# Fitting a minibinder to the strands of SoxZ

A protein surface made of β-strands poses a chemical problem. Its exposed backbone groups give up water when a partner arrives and need hydrogen bonds in return, while the greasy, polar and charged side chains between them each need a suitable neighbour. Here the surface belongs to a sulphur oxidation protein SoxZ domain-containing protein, and the partner is an 80-residue minibinder.

Target sequence: MSAPLATPRLRVPRSARRGEAFEIRCLMTHPMETGLRPDAPPRDMLNRLLVRVEGQVALDATLRNGTAANPYHVFFLRLERSSEIEFIWSDEGGRSVRATARVTIA

Starting binder: GAYLYVYLDENGNLVVRDDKEILETIRFKSDIDSVEFEVEVSKIGESVTLKVKISRLKKGKPLRYRVEKKGKKVKVEEVQ

Predicted structure:
Amino acid sequence: MSAPLATPRLRVPRSARRGEAFEIRCLMTHPMETGLRPDAPPRDMLNRLLVRVEGQVALDATLRNGTAANPYHVFFLRLERSSEIEFIWSDEGGRSVRATARVTIA
Amino acid sequence: GAYLYVYLDENGNLVVRDDKEILETIRFKSDIDSVEFEVEVSKIGESVTLKVKISRLKKGKPLRYRVEKKGKKVKVEEVQ
Repeated sequence: MSAPLATPRLRVPRSARRGEAFEIRCLMTHPMETGLRPDAPPRDMLNRLLVRVEGQVALDATLRNGTAANPYHVFFLRLERSSEIEFIWSDEGGRSVRATARVTIA
Repeated sequence: GAYLYVYLDENGNLVVRDDKEILETIRFKSDIDSVEFEVEVSKIGESVTLKVKISRLKKGKPLRYRVEKKGKKVKVEEVQ
């Protein structure tokens, strides 16, 4: 039985100015083990990071053999209204973990 | 050293690849100006961070990066 997926770590500001870009950082602690080397542990890979703003896709990354361990993504968003941002990581076994953050537009 | 290539595919998705394979693909549909993420470069056995401004991406003309390991540090440099 494989270990549970880790809790994601998010860095999202509590507030931002309307239409002004702000930085988001998100990290998922995960081995990203491809299993391709002869003596490698069994394959254990995340394959997707989905980011939605109020239900609409903002970023959808397909993670592959070349995605580094402990994958992290930094990106800049612009919002016109206060919004909930949803982050979903999925693995190849069909498990997923979800985290959210709210940004208030001032 | 190794080379990385970053471009837009036919669907407008960000693709990062080396000479052998696609390392990560990112679809973006919102007001994202740039993305930063880490890819593993098997040829040098290390991970590198890529910072990509979306406005710089083109179809058919990849941004090219040379990746070198100098001691314990990995250097990434955009090249012609």

Nothing here is measured: every structure and outcome is a computed prediction.

The binder's third strand pairs with the target around D60 and T62, and its fourth runs past target V74 to the loop holding G66 and A68. Each candidate is built on the baseline, the best design so far, and compared with it. Replacements are always in the binder.

## 1. E40→Q and S42→K

Binder E40 makes a backbone hydrogen bond with target G66, while S42, in a loop, has no lasting contact. Do these replacements bring about stronger predicted binding than the starting design's?

Result: Yes, stronger binding is predicted, and this candidate becomes the baseline. Q40 keeps the bond and K42 grazes target L36, while binder D33 and S34 lose backbone bonds to target F76. These contacts do not explain the gain, and neither replacement can claim it alone.

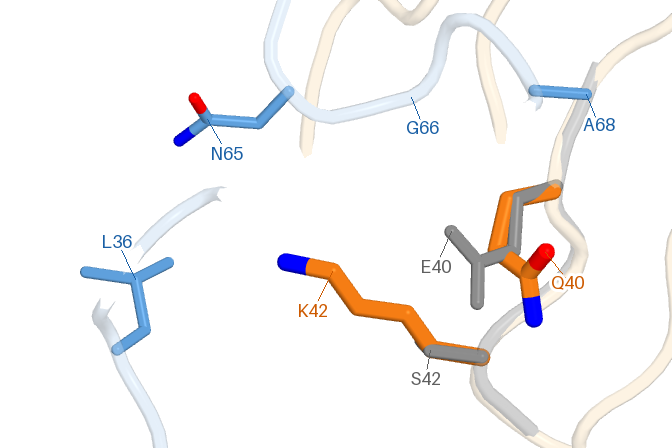
E40→Q and S42→K near target L36, G66 and A68, with old side chains gray, new ones orange and target residues blue. In every panel, a dashed line is a polar contact in that particular model; the text follows the consensus of the predictions, so the two can differ.

## 2. E24→M

Binder E24, on the third strand, rests against target L63 and hydrogen-bonds to target T67 and H73. What is the verdict on methionine: tighter, looser or the same?

Result: Much looser, by prediction. M24 only brushes the target and makes neither bond. Binder F37 also loses target H73, and binder E38 its backbone bond to target A68, so glutamate may help seat the neighbouring strand too.

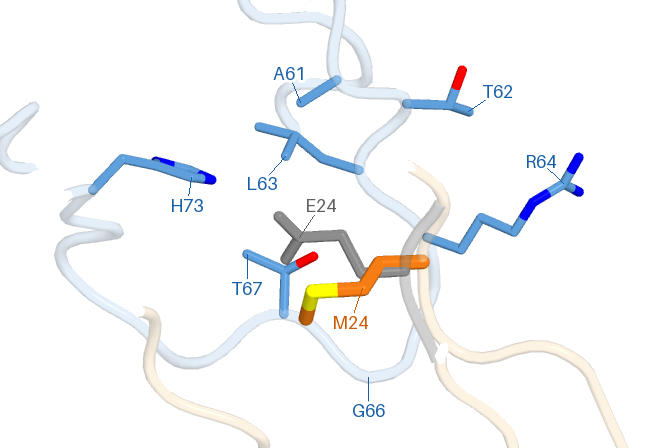
E24→M beside target L63, T67 and H73.

## 3. I22→M

Binder I22, in the loop before the third strand, lies against target R64. If the methionine candidate were built, would it beat the baseline?

Result: Probably not; it is predicted to fall short. M22 still meets R64, though binder I32 loses target L77. Branched isoleucine may hold this spot more firmly than flexible methionine, but the contacts leave the cause open.

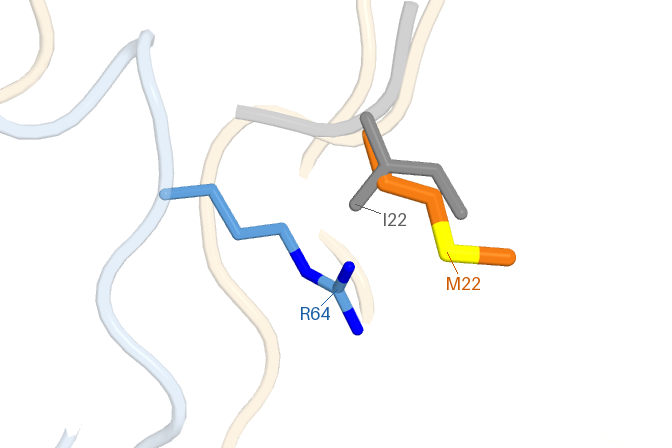
I22→M beside target R64.

## 4. E24→A

Alanine trims binder E24, the partner of target L63, T67 and H73, to a methyl group. Does this strengthen predicted binding?

Result: No, predicted binding weakens sharply. A24 reaches none of the three, and binder F37 and E38 lose the same contacts as with methionine. Two unlike side chains giving one pattern suggests that losing glutamate's interactions is the cause.

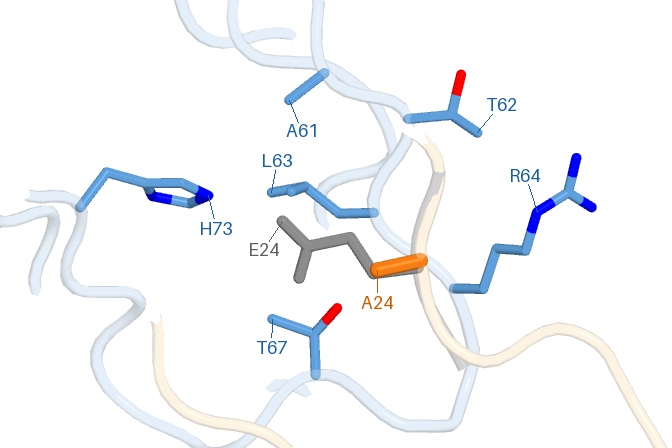
E24→A with target L63, T67 and H73.

## 5. L23→F, I26→P, K29→H and V39→A

Binder L23 touches target G66, and I26 covers target L59 and A61. K29 lies against target V57 and A58, with a backbone bond to the latter, while V39 skims target G66 and A68. Tighter, looser or unchanged?

Result: Far looser in the prediction, which cannot place the binder with confidence. Proline is a reasonable suspect because it lacks a backbone NH and distorts strands, but it arrives with three other changes.

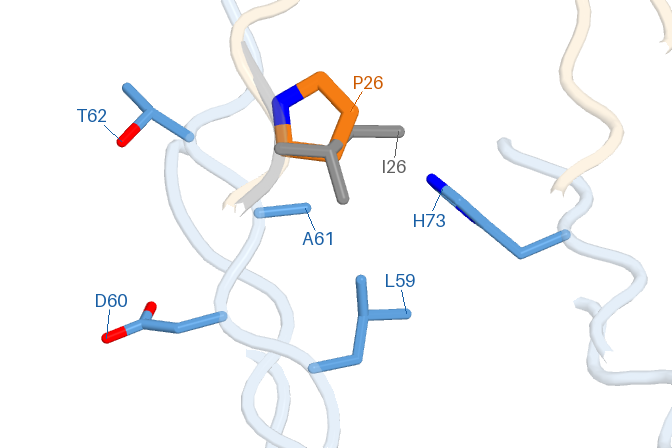
I26→P near target L59, D60, A61 and T62.

## 6. E24→S, F28→Y, D31→N and E36→R

Binder E24 bonds to target T67 and H73, while F28 and D31 make only glancing contact. E36 lies on target Y72 and V74, hydrogen-bonding to Y72 and the backbone of V74. Would this candidate, once built, outdo the baseline?

Result: Probably not; it is expected to fall far short. S24 bonds to the backbone of target T62 instead, Y28 stays marginal, and N31 gains a backbone bond to target R78. R36 forms a salt bridge with target E23 but leaves Y72 and approaches the like charge of target R25. The new bonds apparently cannot repay the losses.

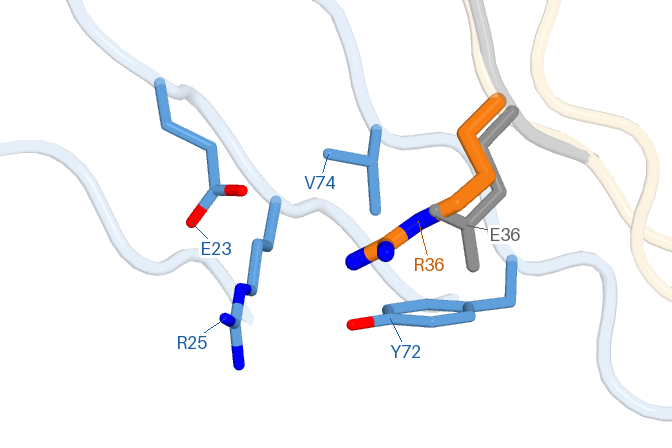
E36→R among target E23, R25, Y72 and V74.

## 7. E24→Q, R27→K, K29→Y and K53→P

Binder E24 engages target L63, T67 and H73, R27 forms a salt bridge with target D60, and K29 rests on target V57 and A58. K53 sits away from the interface. Do these replacements yield stronger predicted binding?

Result: No, modelled binding weakens. Q24 retains L63 and H73 but loses T67, and K27 keeps only a backbone bond to D60. Y29 preserves the old contacts, and P53 makes none. The missing polar contacts may matter, as may proline in a binder strand.

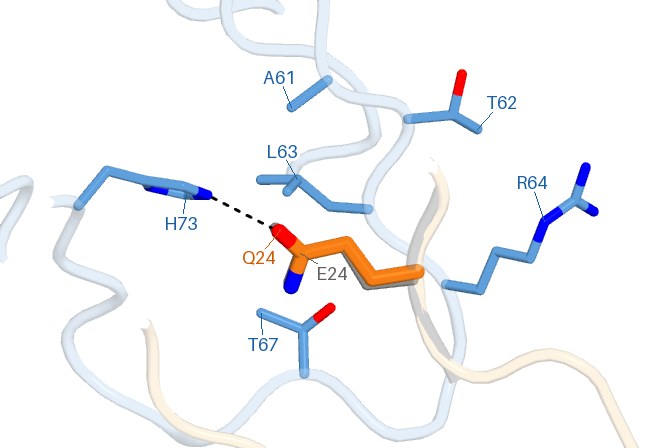
E24→Q next to target L63, T67 and H73.

## 8. I22→P, E24→L, R27→K and V74→I

Binder I22 touches target R64, E24 bonds to target T67 and H73, and R27 pairs with target D60. The binder's own V74 has no regular target contact. What is the call: tighter, looser or the same?

Result: Much looser, as predicted, with no reliable bound arrangement. Three changes fall in or just before the third strand and could together unsettle its pairing, but there are no contacts to check this against.

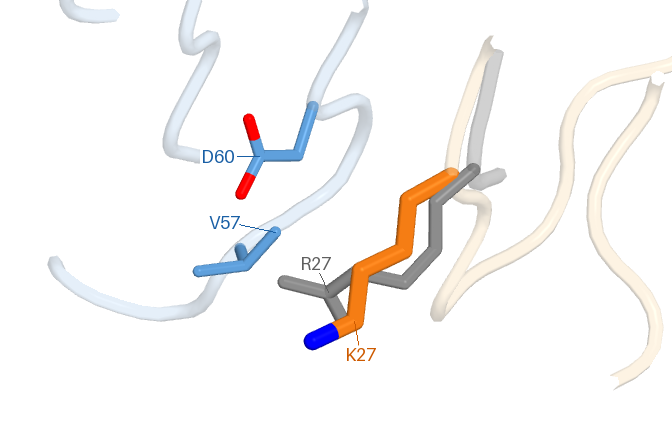
R27→K near target V57 and D60.

## 9. L23→Y

Binder L23 lies against target G66, where the absence of a side chain leaves the loop's backbone exposed. Supposing the tyrosine candidate were made, would it beat the baseline?

Result: Most likely, yes; it is predicted to bind better and becomes the baseline. Y23 stays on G66, and its flat ring may cover that backbone better than leucine does. A backbone bond to target R64 also appears, but it has turned up with leucine too, so it is a doubtful explanation.

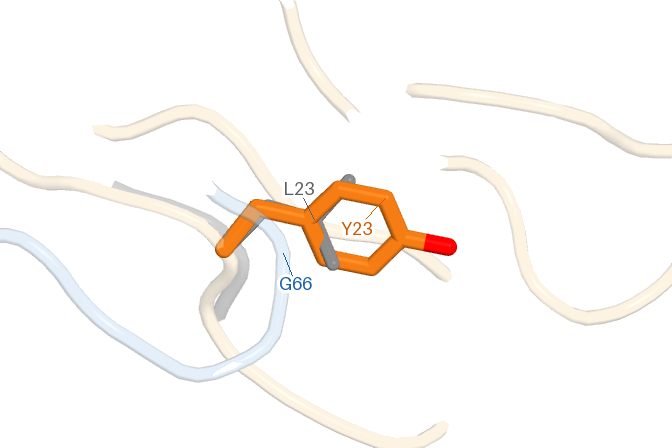
L23→Y against target G66.

## 10. R27→K, K29→A, S34→Y and V35→L

Binder R27 makes a salt bridge and a backbone bond with target D60. K29 touches target V57 and bonds to the backbone of target A58, while S34 and V35 only skim the target strand around V74. Does this set strengthen predicted binding?

Result: Yes, predicted binding strengthens, and all four replacements enter the baseline. K27 gives up the salt bridge and A29 shifts onto A58, both keeping their backbone bonds. Y34 now rests on target F76, while L35 remains a light contact. The aromatic pairing is a plausible source of the gain, though it is not tested alone.

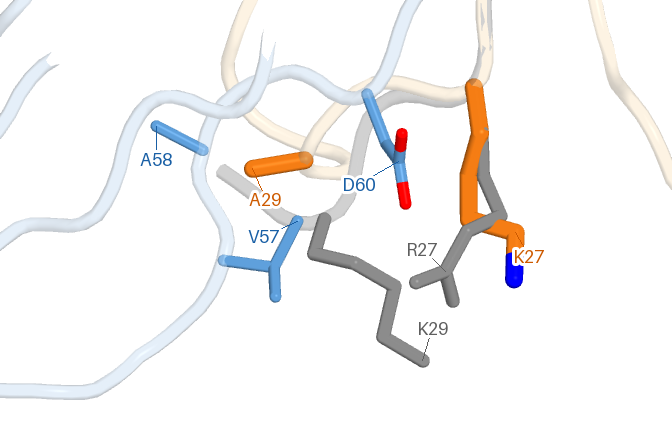
R27→K and K29→A alongside target V57, A58 and D60.

## 11. I22→N, F28→E, Y34→F and Q40→H

Binder I22 meets target R64, F28 grazes target A58 and L59, and Y34 covers target F76. Q40 touches target A68 and bonds to the backbone of target G66. Is the verdict tighter, looser or level?

Result: Far looser, according to the prediction. All four positions keep their contacts, although binder A29 and I32 lose some packing, so the contacts explain little. Making two hydrophobic residues polar may cost burial or destabilize the binder itself.

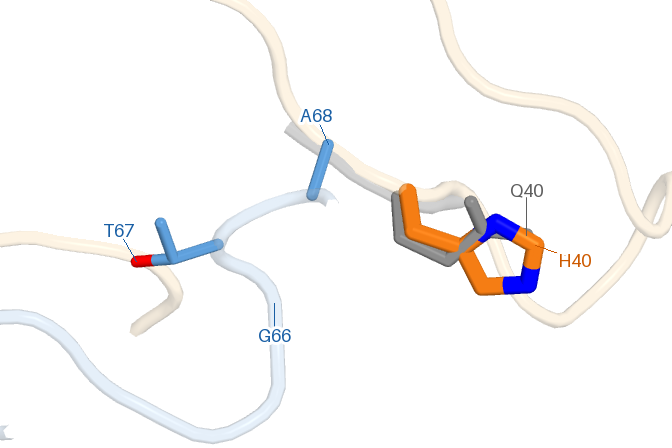
Q40→H by target G66, T67 and A68.

## 12. I22→A and E24→N

Binder I22 leans on target R64, and E24 reaches target L63, T67 and H73. Would a candidate with both side chains shortened beat the baseline?

Result: Probably not; the prediction puts it far behind. A22 scarcely reaches R64, N24 keeps only the T67 bond, and binder E38 loses its backbone bond to target A68. Lost reach at either position could be responsible.

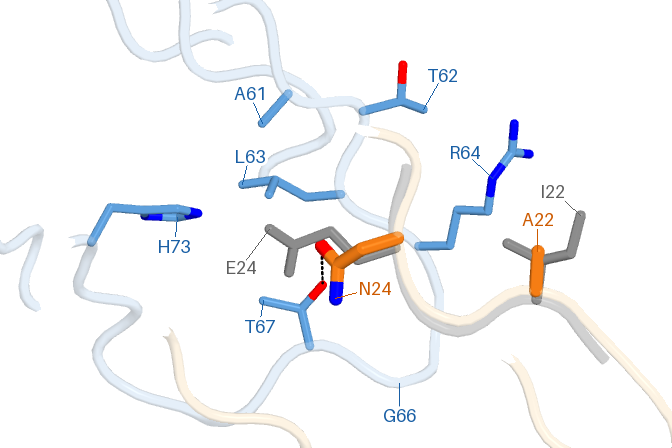
E24→N and I22→A near target L63, R64, T67 and H73.

## 13. Y34→F, L35→Y, E36→M and F37→T

Along the binder's fourth strand, Y34 sits on target F76, L35 makes light contact, E36 covers target Y72 and V74, and F37 meets target H73. Does rebuilding this stretch improve predicted binding?

Result: No, computed binding weakens. F34 and M36 broaden their contacts, and both Y35 and T37 hydrogen-bond to H73, while binder E24 loses its bond to that histidine. The newcomers may be displacing a better partner.

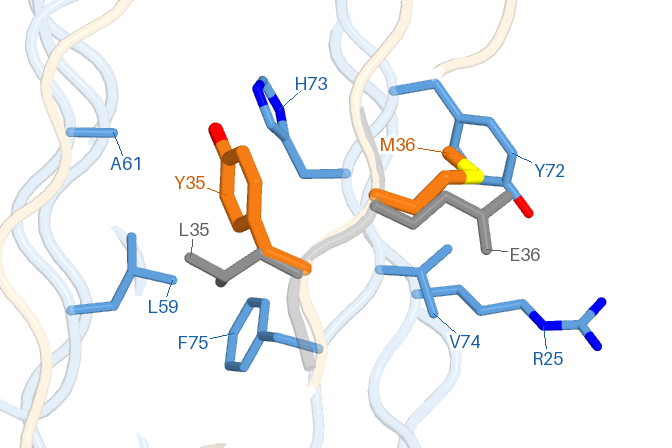
E36→M and L35→Y with target L59, Y72, H73 and V74.

## 14. Y23→T, E24→L, K27→E and I32→V

Binder Y23 covers target G66, E24 engages target L63, T67 and H73, K27 lies on target D60, and I32 nestles against target F75 and L77. Tighter, looser or the same?

Result: Much looser, as modelled. T23 still meets G66, but L24 keeps only L63, E27 brings a negative charge close to D60, and V32 hardly reaches its neighbours. Charge repulsion and thinner packing may both contribute.

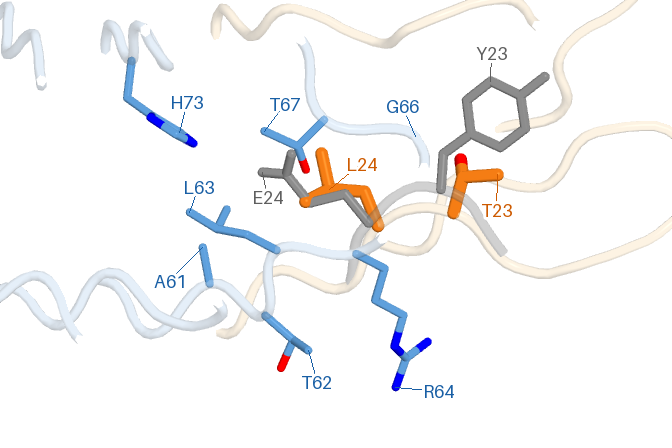
E24→L and Y23→T around target L63, G66, T67 and H73.

## 15. E24→Y, I26→Y, K27→R and Q40→Y

Binder E24 bonds to target T67 and H73, I26 covers target L59 and A61, K27 touches target D60, and Q40 meets target G66 and A68. If built, would this candidate surpass the baseline?

Result: Probably not; it is predicted to trail by a wide margin. Y24 touches target L63 and T67 without hydrogen bonds, while Y26 bonds to H73. R27 regains the D60 salt bridge but nears positive target R48, and Y40 keeps the old contacts. Binder F37 loses H73, suggesting that the rings at 24 and 26 crowd this region.

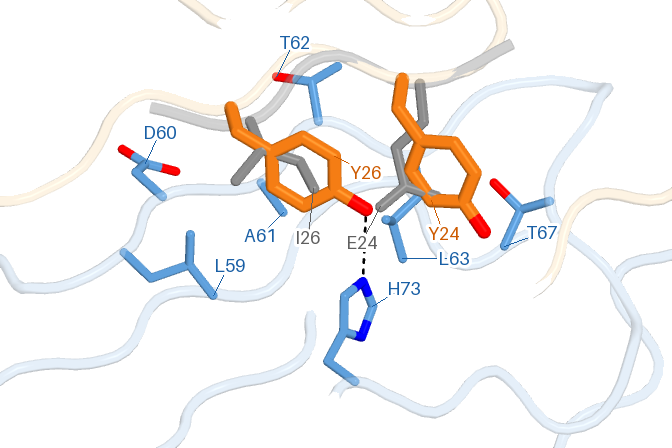
E24→Y and I26→Y among target L59, A61, L63, T67 and H73.

## 16. E24→L and Q40→Y

Binder E24 holds target L63, T67 and H73, while Q40 touches target A68 and bonds to the backbone of target G66. Does this pair bring about stronger predicted binding?

Result: No; predicted binding roughly matches the baseline, which stays. L24 makes only faint contact, and Y40 keeps the same partners. Glutamate's bonds are therefore not indispensable in every setting. Binder E38 retains its backbone bond to A68 here, and tyrosine may compensate, but the contacts do not settle why the pair is tolerated.

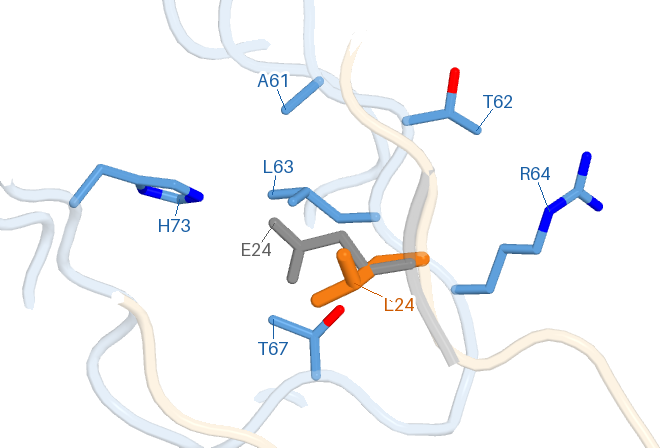
E24→L facing target L63, T67 and H73.

## 17. E24→D and E36→W

Binder E24 reaches target L63, T67 and H73, and E36 lies across target Y72 and V74. What is the verdict on a shorter acid and a large ring: tighter, looser or the same?

Result: The prediction is far looser. D24 bonds only to T67, W36 trades Y72 for target F76, and binder E38 loses target A68. Keeping the charge at position 24 may not be enough without the length, though tryptophan could share the blame.

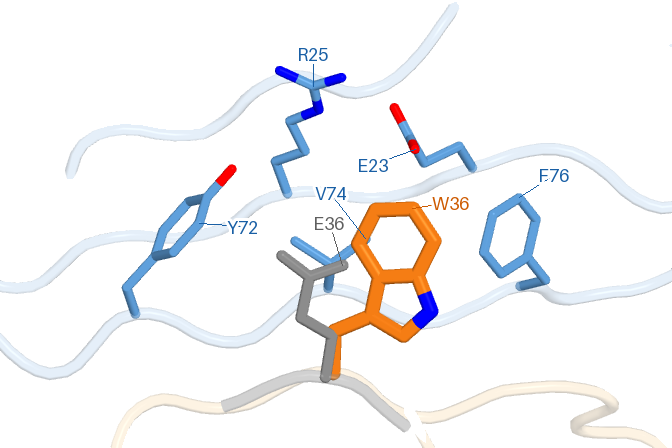
E36→W near target Y72, V74 and F76.

## 18. Y23→E, F28→W, Y34→I and E38→W

Binder Y23 rests on target G66, F28 skims target A58 and L59, and Y34 covers target F76. E38 touches target A68 and Y72, with a backbone bond to A68. Would this candidate bind better than the baseline if made?

Result: Probably not; it is expected to do far worse. E23 adds hydrogen bonds along the target loop, W28 stays marginal, and I34 remains on F76, but W38 loses A68 entirely. That loss, with two tyrosines gone, may outweigh the added bonds.

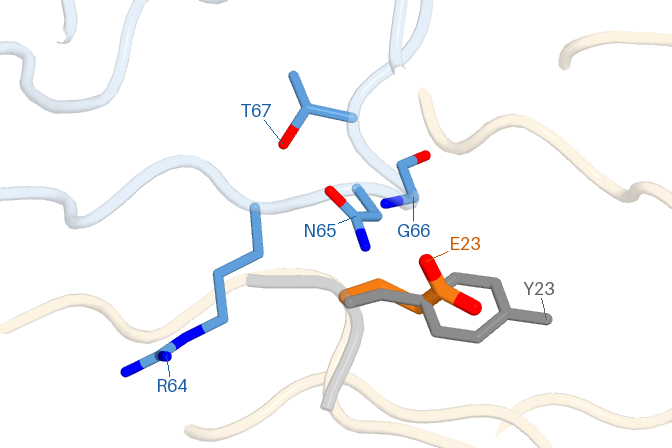
Y23→E beside target R64, N65, G66 and T67.

## 19. G12→N and S55→A

Binder G12, in the second strand, and S55, in a helix, make no lasting contact with the target. Do these replacements strengthen predicted binding?

Result: No; predicted binding is about even, and the baseline stands. Neither new residue engages the target, which probably explains the small effect, although binder D31 and D33 pick up bonds to target R78.

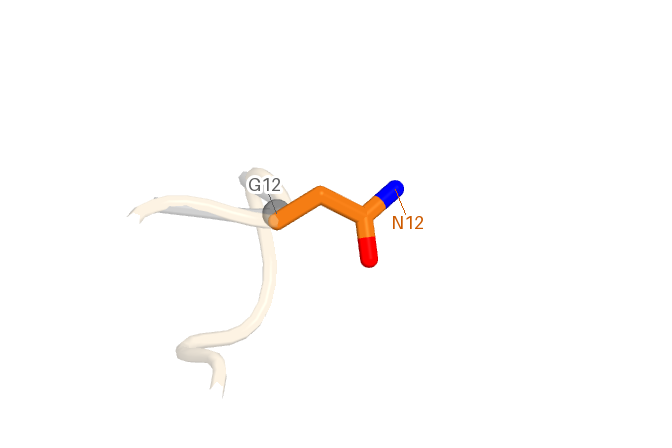
G12→N, with no target residue close enough to be drawn.

## What the predictions favor

The best design is candidate 10, carrying L23→Y, R27→K, K29→A, S34→Y, V35→L, E40→Q and S42→K. It is predicted to bind far better than the start, with a confidently modelled interface.

Final binder: GAYLYVYLDENGNLVVRDDKEIYETIKFASDIDYLEFEVQVKKIGESVTLKVKISRLKKGKPLRYRVEKKGKKVKVEEVQ

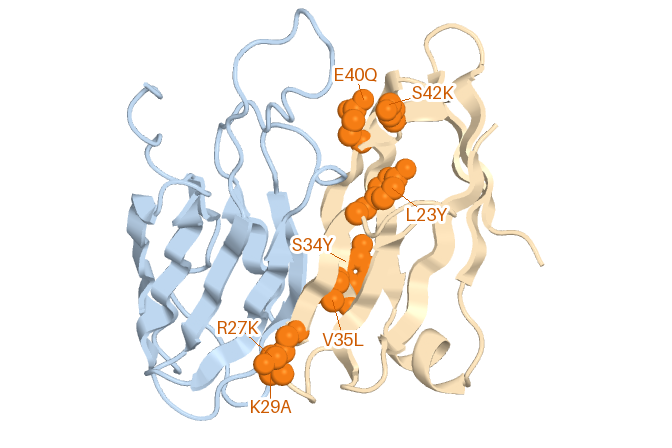
The final complex, with the target pale blue, the binder pale orange and side chains that differ from the start as orange spheres.

The predictions favor two binder strands held by backbone hydrogen bonds: positions 25, 27 and 29 pair with target T62, D60 and A58, and positions 36, 38 and 40 with target V74, A68 and G66.

Among binder side chains, glutamate is the best-supported choice at 24, where it reaches target L63, T67 and H73. Only leucine there, paired with Y40, draws level. Single replacements also favor isoleucine over methionine at 22, against target R64, and tyrosine over leucine at 23, on target G66.

The remaining preferences rest on grouped changes and are less certain. The best design has branched hydrophobic residues at 26, on target L59 and A61, and at 32, on target F75 and L77. It has aromatic rings at 34 and 37, facing target F76 and H73, and glutamates at 36 and 38 lying along target Y72. Lysine serves at 27 without a salt bridge.

The predictions discourage shortening the side chain at 24, adding rival partners for target H73, placing an acid beside target D60, and putting proline in or next to a pairing strand. They also disfavor most changes that cost binder E38 its backbone bond to target A68, even when new contacts appear elsewhere.